The target is the HicB-like antitoxin of toxin-antitoxin system domain-containing protein from Cyanophyceae, possibly just one domain of it.

Target sequence: MNCQYSILIQWSNEDQKYIVSLPEFGPYAHTHGNSYEEALKNGQEVLELLIEDYQARNKPLPKPSNLKVTVEV

Starting nanobody, numbered sequentially along the chain: EVQLVESGGGLVQPGGSLRLSCAASGVTFSITLMGWFRQAPGKGREFVATHRRIGSVGRTNYADSVKGRFTISRDNAGNSVYLQMNSLRAEDTAVYYCLFENLLYPPGGRSYDYWGQGTQVTVSS

Computed backbone of the complex, before any changes:
């Protein structure tokens, strides 16, 4: 099954870690890593477990967000 | 105040078994990952085992050096984690530290990895 959910990786100076957010799953779906690679792997594991939990409880999955392109200054 | 209390360490002969326990108190949030790291004298902390839980589903990870000998588990409430250590060897001698990861990340927050004070495991003939 293709899951088209977002994984957001941001550096945190306070934590000295890469923080991973899964925005479609709410404000509490986070993990972290000490590199982009570790952060992505942890984020994917958390995403997989979230989907499994929703399906095990017969909860409708959140709707994936549309892709947006932002030019930041 | 979040606190982690390890117990179950001790002296055991090679081939023996020990069961470590770690209880979290002062927790006001869901705990998604709990685990164990160890540190032998003069060495850095080494990953041993983790259990990540979300809702009713979970996943475990083990260091290659302990696979097949150690088993991690959690209680139903999710505030305690256990490490069953079988077929212990001299190289398993270390201070074992409990870890848990907080899932909540408020803006501007600090790291939410919490560590216990450790429990000594000594494997000696």

Every structure and binding outcome here was predicted from modeled complexes, and none was measured.

Trial 1 engineered R52K, Y105F and R110I into the binder, and the target was predicted to find it a looser partner. In CDR2, R52 had formed a salt bridge with target E45 and lain against V46 and L49. In CDR3, Y105 had grazed target H30, while R110 had rested on E14. Lysine keeps arginine's charge but has less reach, which may have mattered. The variant had no reliable pose to check, and the starting design remained the incumbent, the best so far.

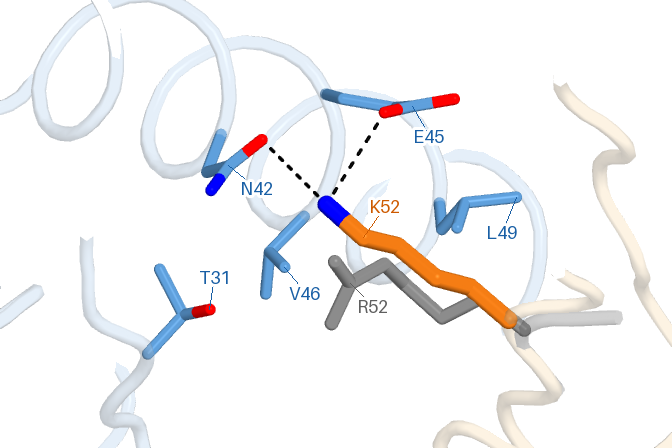
R52K near target E45, V46 and L49, with the old side chain gray, the new one orange and target residues blue. Dashes in these pictures mark polar contacts in a single prediction; some don't hold up in repeat predictions, and the text doesn't count them.

Trial 2's V57Y and R110K appeared to leave the binder worse at binding in the model. V57 had nestled against L49, E52 and D53 on the target's helical face, where a tyrosine ring may have been too bulky. R110K altered the contact with target E14 too, and without a trustworthy pose neither swap could be singled out.

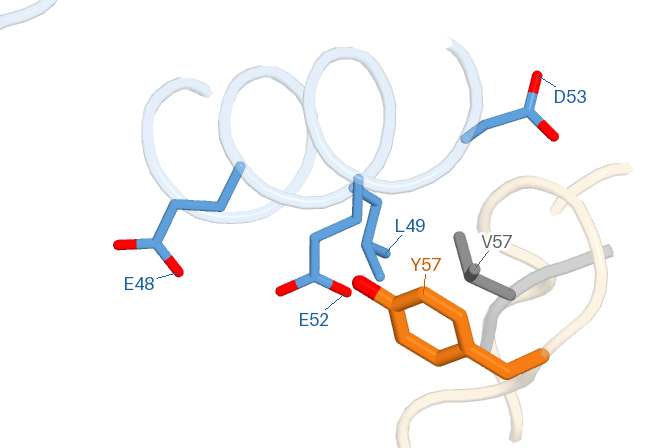
V57Y, overlaid on the earlier pose, beside target L49, E52 and D53.

With I54L, S56L, V57T and G58S applied in trial 3, predicted binding was reduced. I54 had sat on the target's hydrophobic V46, L49 and L50, and S56 had made a backbone hydrogen bond with D53. V57 and, faintly, G58 had touched target L49. No dependable pose emerged, but leucine's different branching and threonine's hydroxyl might have suited this greasy surface poorly.

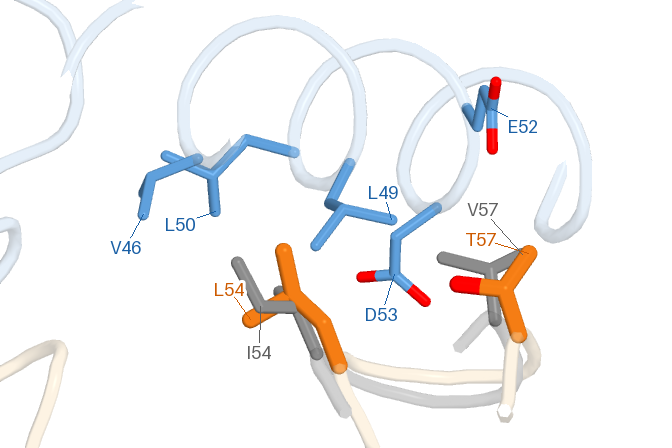
I54L and V57T with target V46, L49, L50, E52 and D53.

In trial 4, the N102D and Y112L form of the binder was predicted to grip the target more tightly. Y112 had made no steady contact, whereas L112 settled against target D15, K17 and H32, suggesting that the smaller side chain fit there more easily. Position 102 had no lasting contact before or after, and binder S111 lost its backbone hydrogen bond to target D15. Both swaps entered the incumbent.

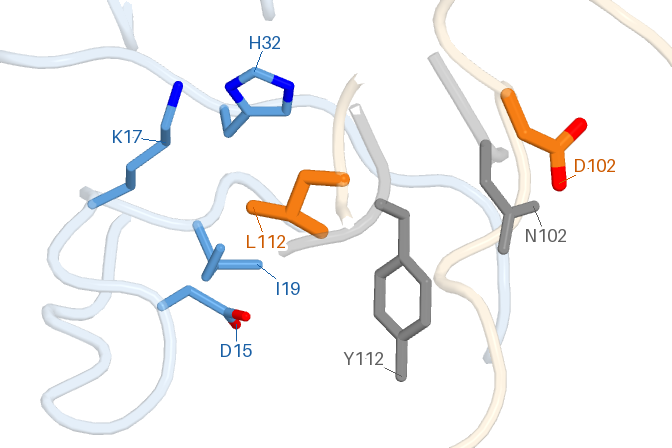
Y112L and N102D, shown with target D15, K17, I19 and H32.

Trial 5 introduced I54V, R59Q, L103E and L112Y, making a much looser predicted partner with no clear pose. R59 had formed salt bridges with target E48 and E52, which neutral glutamine cannot do. The other swaps shortened I54 on the hydrophobic patch, put a charge where L103 had skimmed target Y28 and H30, and undid the new leucine at 112. Any could have contributed.

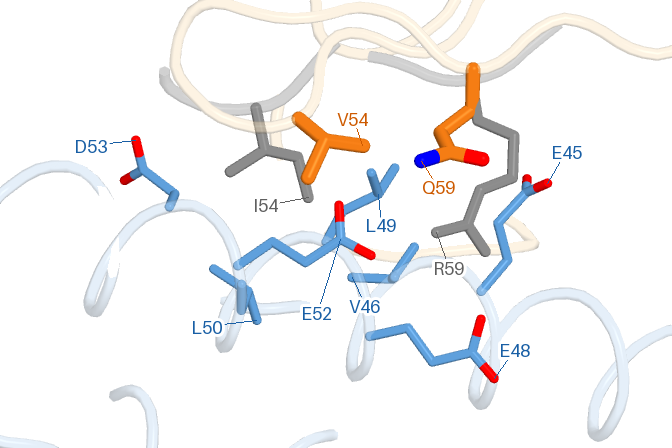
R59Q and I54V, overlaid on the earlier pose, near target V46, E48, L49, L50 and E52.

S56I and E101S, in trial 6, appeared to leave the modeled binder far better at binding. I56 kept the backbone hydrogen bond to target D53 and added packing against A56 and R57, plausibly because isoleucine offers more nonpolar surface than serine. S101 only brushed target H32, giving up the hydrogen bond E101 had made, while binder R52 gained one to target N42. The pair was carried forward, their separate shares unknown.

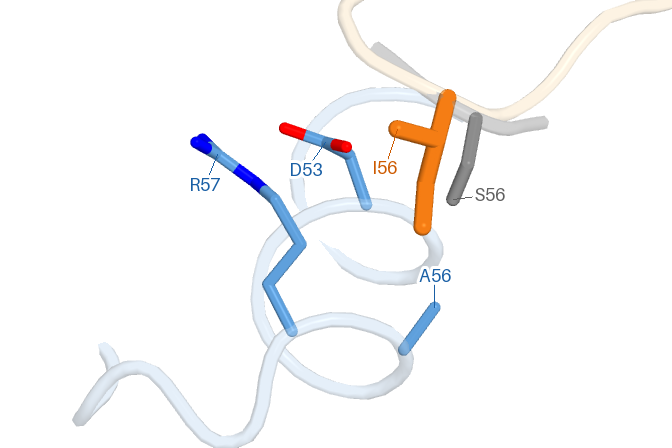
S56I alongside target D53, A56 and R57.

With S101W, L103R, L104F and L112V applied in trial 7, computed binding fell sharply. By then L103 lay against target A29 and paired its backbone with H30, L104 leaned on Y28, and L112 still met D15, K17 and H32. Enlarging the side chains at 101, 103 and 104 while trimming 112 may have upset the loop's fit, though the model could not place the variant with confidence.

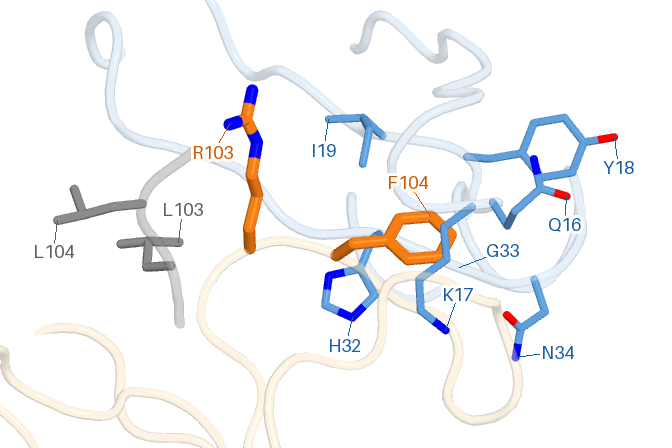
L103R and L104F, overlaid on the earlier pose, with target K17, Y18, I19 and H32.

Trial 8's L112Y and D113N form was predicted to grip far less tightly, and its pose was uncertain. D113 had made a salt bridge with target K17 and a hydrogen bond with H32. Asparagine has a similar shape but no charge, so it could not keep the bridge. Tyrosine also returned to 112, where it had earlier found no steady contact.

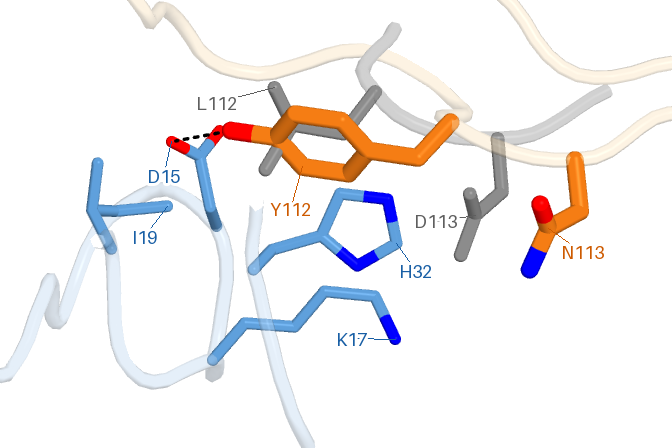
L112Y and D113N beside target D15, K17, I19 and H32.

Given I56T, R59T and L103V in trial 9, the binder became a far looser predicted partner. The threonines reduced the nonpolar surface facing target A56 and R57 and removed the positive charge facing E48 and E52. Valine shortened the side chain against target A29. These were plausible costs, but no convincing pose was available to confirm them.

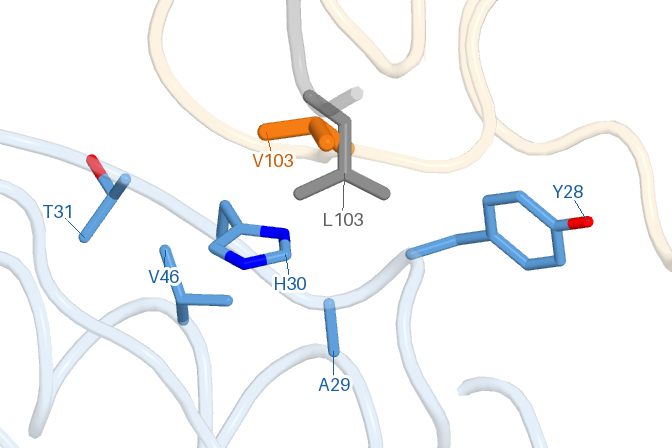
L103V near target Y28, A29, H30 and T31.

In trial 10, F29S, G58N, L104M and Y105V appeared to improve binding in the model. The contacts did not explain why. V105 kept a backbone hydrogen bond to target H30 but lost the tyrosine's hydrogen bond to D15 and its packing on I19 and H30. M104 only grazed target Y28, and binder R52 let go of target N42. Position 58 still skimmed target L49, and position 29, in CDR1, still had no steady contact. All four swaps joined the incumbent.

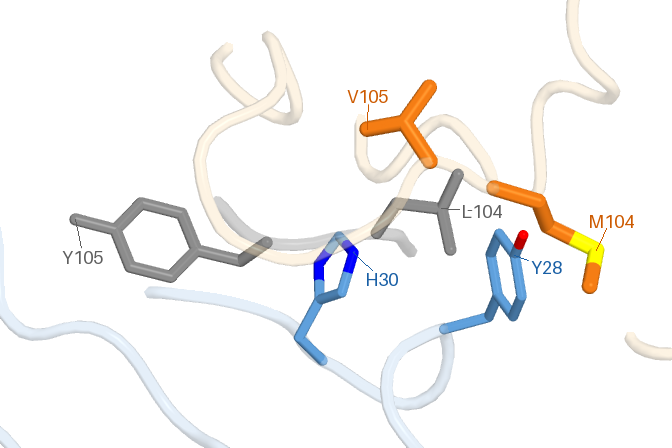
Y105V and L104M with target Y28 and H30, the old binder overlaid on the new pose.

With I56E, V57I, R59N and R110N applied in trial 11, predicted binding was greatly reduced, and no pose was credible. The swaps put an acid near target D53, enlarged the valine against L49, and removed the arginine bridging E48 and E52, along with another brushing D15. Making the binder more negative probably suited these acidic surfaces badly.

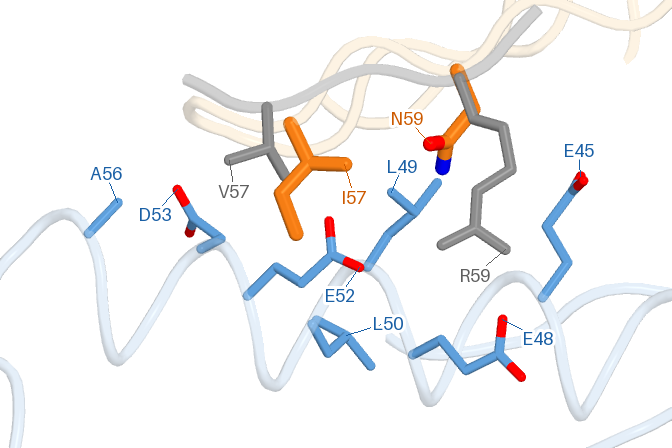
V57I and R59N, overlaid on the earlier pose, near target E45, E48, L49, E52 and D53.

The G55Y, D102N, M104L and L112G form in trial 12 had a far weaker computed grip and no settled pose. D102 had by now acquired hydrogen bonds to target T31 and H32, which asparagine might have made less well. Glycine erased the side chain resting on target D15. G55 and M104 had only lightly touched target D53 and Y28, respectively, though replacing a glycine can also strain a loop.

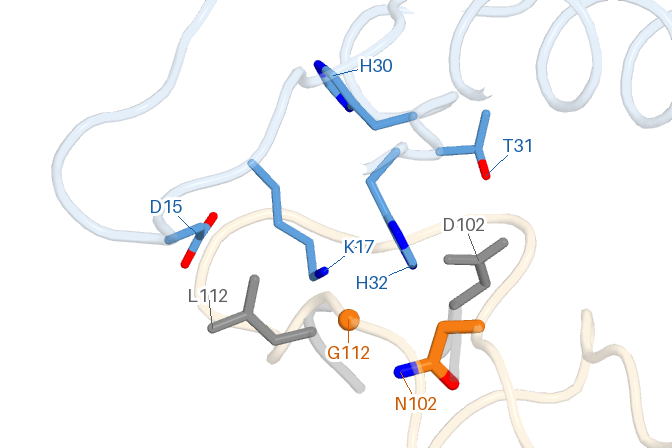
D102N and L112G, shown with target D15, K17, T31 and H32.

Trial 13 built in I54W, I56D, V57M and P106L, and the target was predicted to find the binder a much looser partner. Tryptophan may have crowded the patch around target L49, which methionine at 57 would also have faced. Aspartate brought a like charge toward target D53, and leucine replaced the rigid proline resting on Y28. The pose was too doubtful to separate these effects.

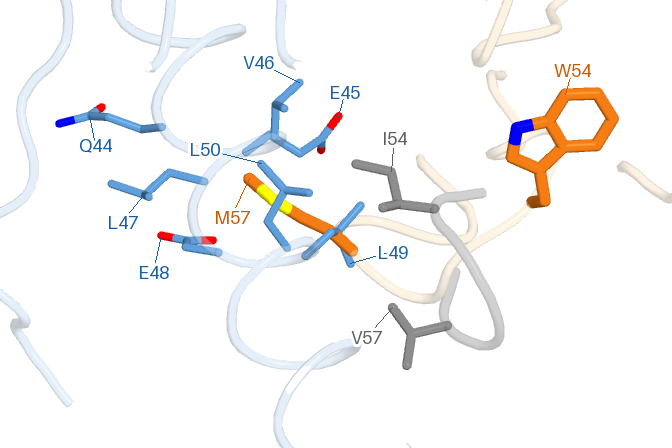
I54W and V57M, overlaid on the earlier pose, with target E45, V46, L49 and L50.

I54F, I56V, S111W and D113G, in trial 14, left the modeled binder far worse at binding, with no reliable placement. A ring replaced the isoleucine on target V46, L49 and L50, valine offered less surface to A56 and R57, and glycine removed the acid paired with K17. S111 had made no steady contact, so the tryptophan's part was unclear.

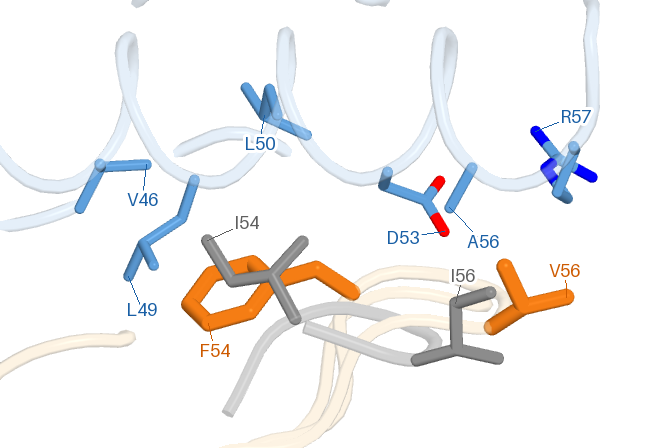
I54F and I56V beside target V46, L49, L50, A56 and R57.

With I56Q and P106F applied in trial 15, predicted binding was reduced. Q56 kept the backbone hydrogen bond to target D53 and the packing on R57, but lost A56. F106 only brushed target Y28, which binder M104 now leaned on instead, and V105 lost its backbone hydrogen bond to target H30. Proline may have been holding that stretch of CDR3 in shape.

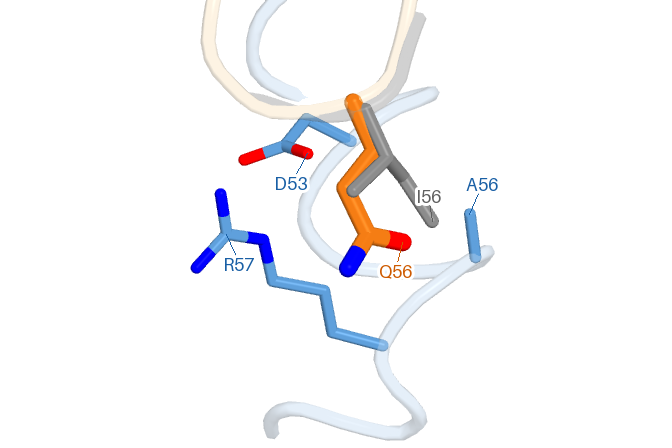
I56Q next to target D53, A56 and R57.

Trial 16's I54V and D102N form was predicted to grip far less tightly. V54 still touched target L49 and L50 but no longer reached V46. N102 lost the hydrogen bonds to target T31 and H32, merely grazing the latter. Again binder M104 settled on target Y28 and V105 lost its bond to H30. Both swaps looked conservative, yet each shed contacts, suggesting that exact length and charge mattered.

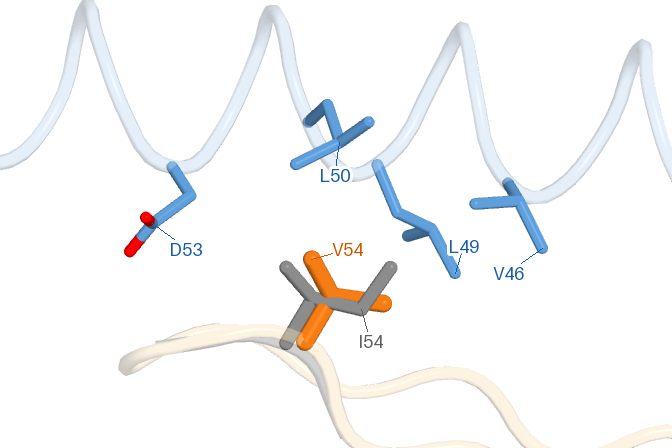
I54V with target V46, L49, L50 and D53.

Engineering in R52M, P107V and S111N in trial 17 made a far looser predicted partner, whose pose was unresolved. Methionine might mimic arginine's packing on target V46 and L49, but it cannot form the salt bridge with E45. That loss was a likely cause, though not isolated, since P107 had only skimmed target P27 and S111 had no steady contact.

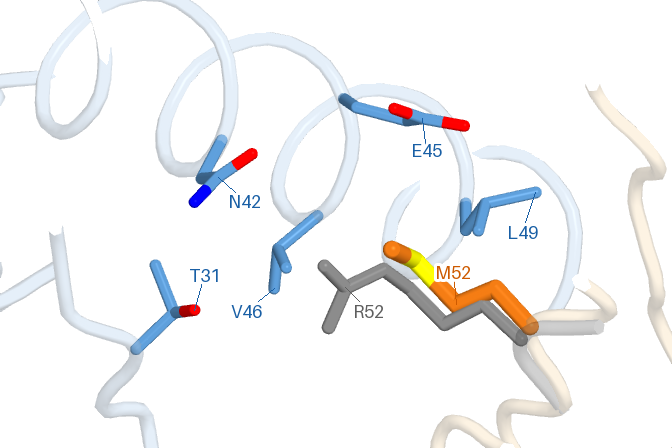
R52M near target N42, E45, V46 and L49.

In trial 18, P107I, G109S and S111P appeared to leave the binder better at binding in the model. Where proline had grazed target P27, I107 packed against I19, S21, P27 and H30 and made a backbone hydrogen bond with P27. Unlike proline, isoleucine has a backbone NH to donate, which may have helped. Positions 109 and 111 had no steady contacts before or after, but could have shaped the loop. All three swaps were kept.

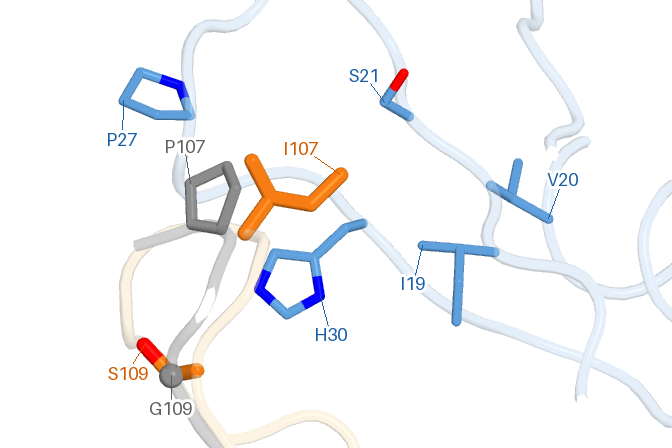
P107I and G109S, shown with target I19, S21, P27 and H30.

That design was the best overall, with a confidently modeled interface and far better predicted binding than the start. It carried F29S, S56I, G58N, E101S, N102D, L104M, Y105V, P107I, G109S, S111P and Y112L.

Final sequence: EVQLVESGGGLVQPGGSLRLSCAASGVTSSITLMGWFRQAPGKGREFVATHRRIGIVNRTNYADSVKGRFTISRDNAGNSVYLQMNSLRAEDTAVYYCLFSDLMVPIGSRPLDYWGQGTQVTVSS

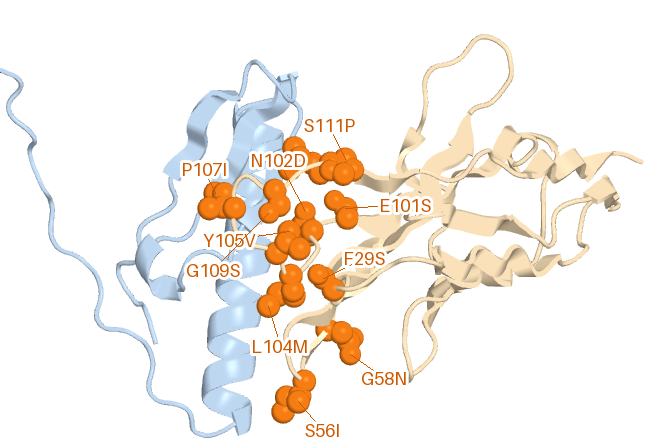
The final complex, with the target pale blue, the binder pale orange and side chains that differ from the start as orange spheres.

Because swaps always came in groups, the preferences at single positions remain inferences. On the target's helical face, the predictions favored hydrophobic packing flanked by positive charge. Binder I54 covered target V46, L49 and L50, I56 reached A56 and R57, and compact V57 sat against L49. Binder R52 and R59 paired with target E45, E48 and E52, while framework N61 hydrogen-bonded to E45.

Along the target's strands and loops, the predictions favored binder aspartates at 102, for target T31 and H32, and at 113, for K17 and H32. Aliphatic I107 and L112 packed around target I19, P106 rested on Y28, and the V105 backbone bonded to H30. Binder R110 formed salt bridges with target E14 and D15.

The predictions argued against replacing the arginines, neutralizing the aspartates, putting an acid at binder position 56, resizing 54 or 57, or restoring tyrosine at 112.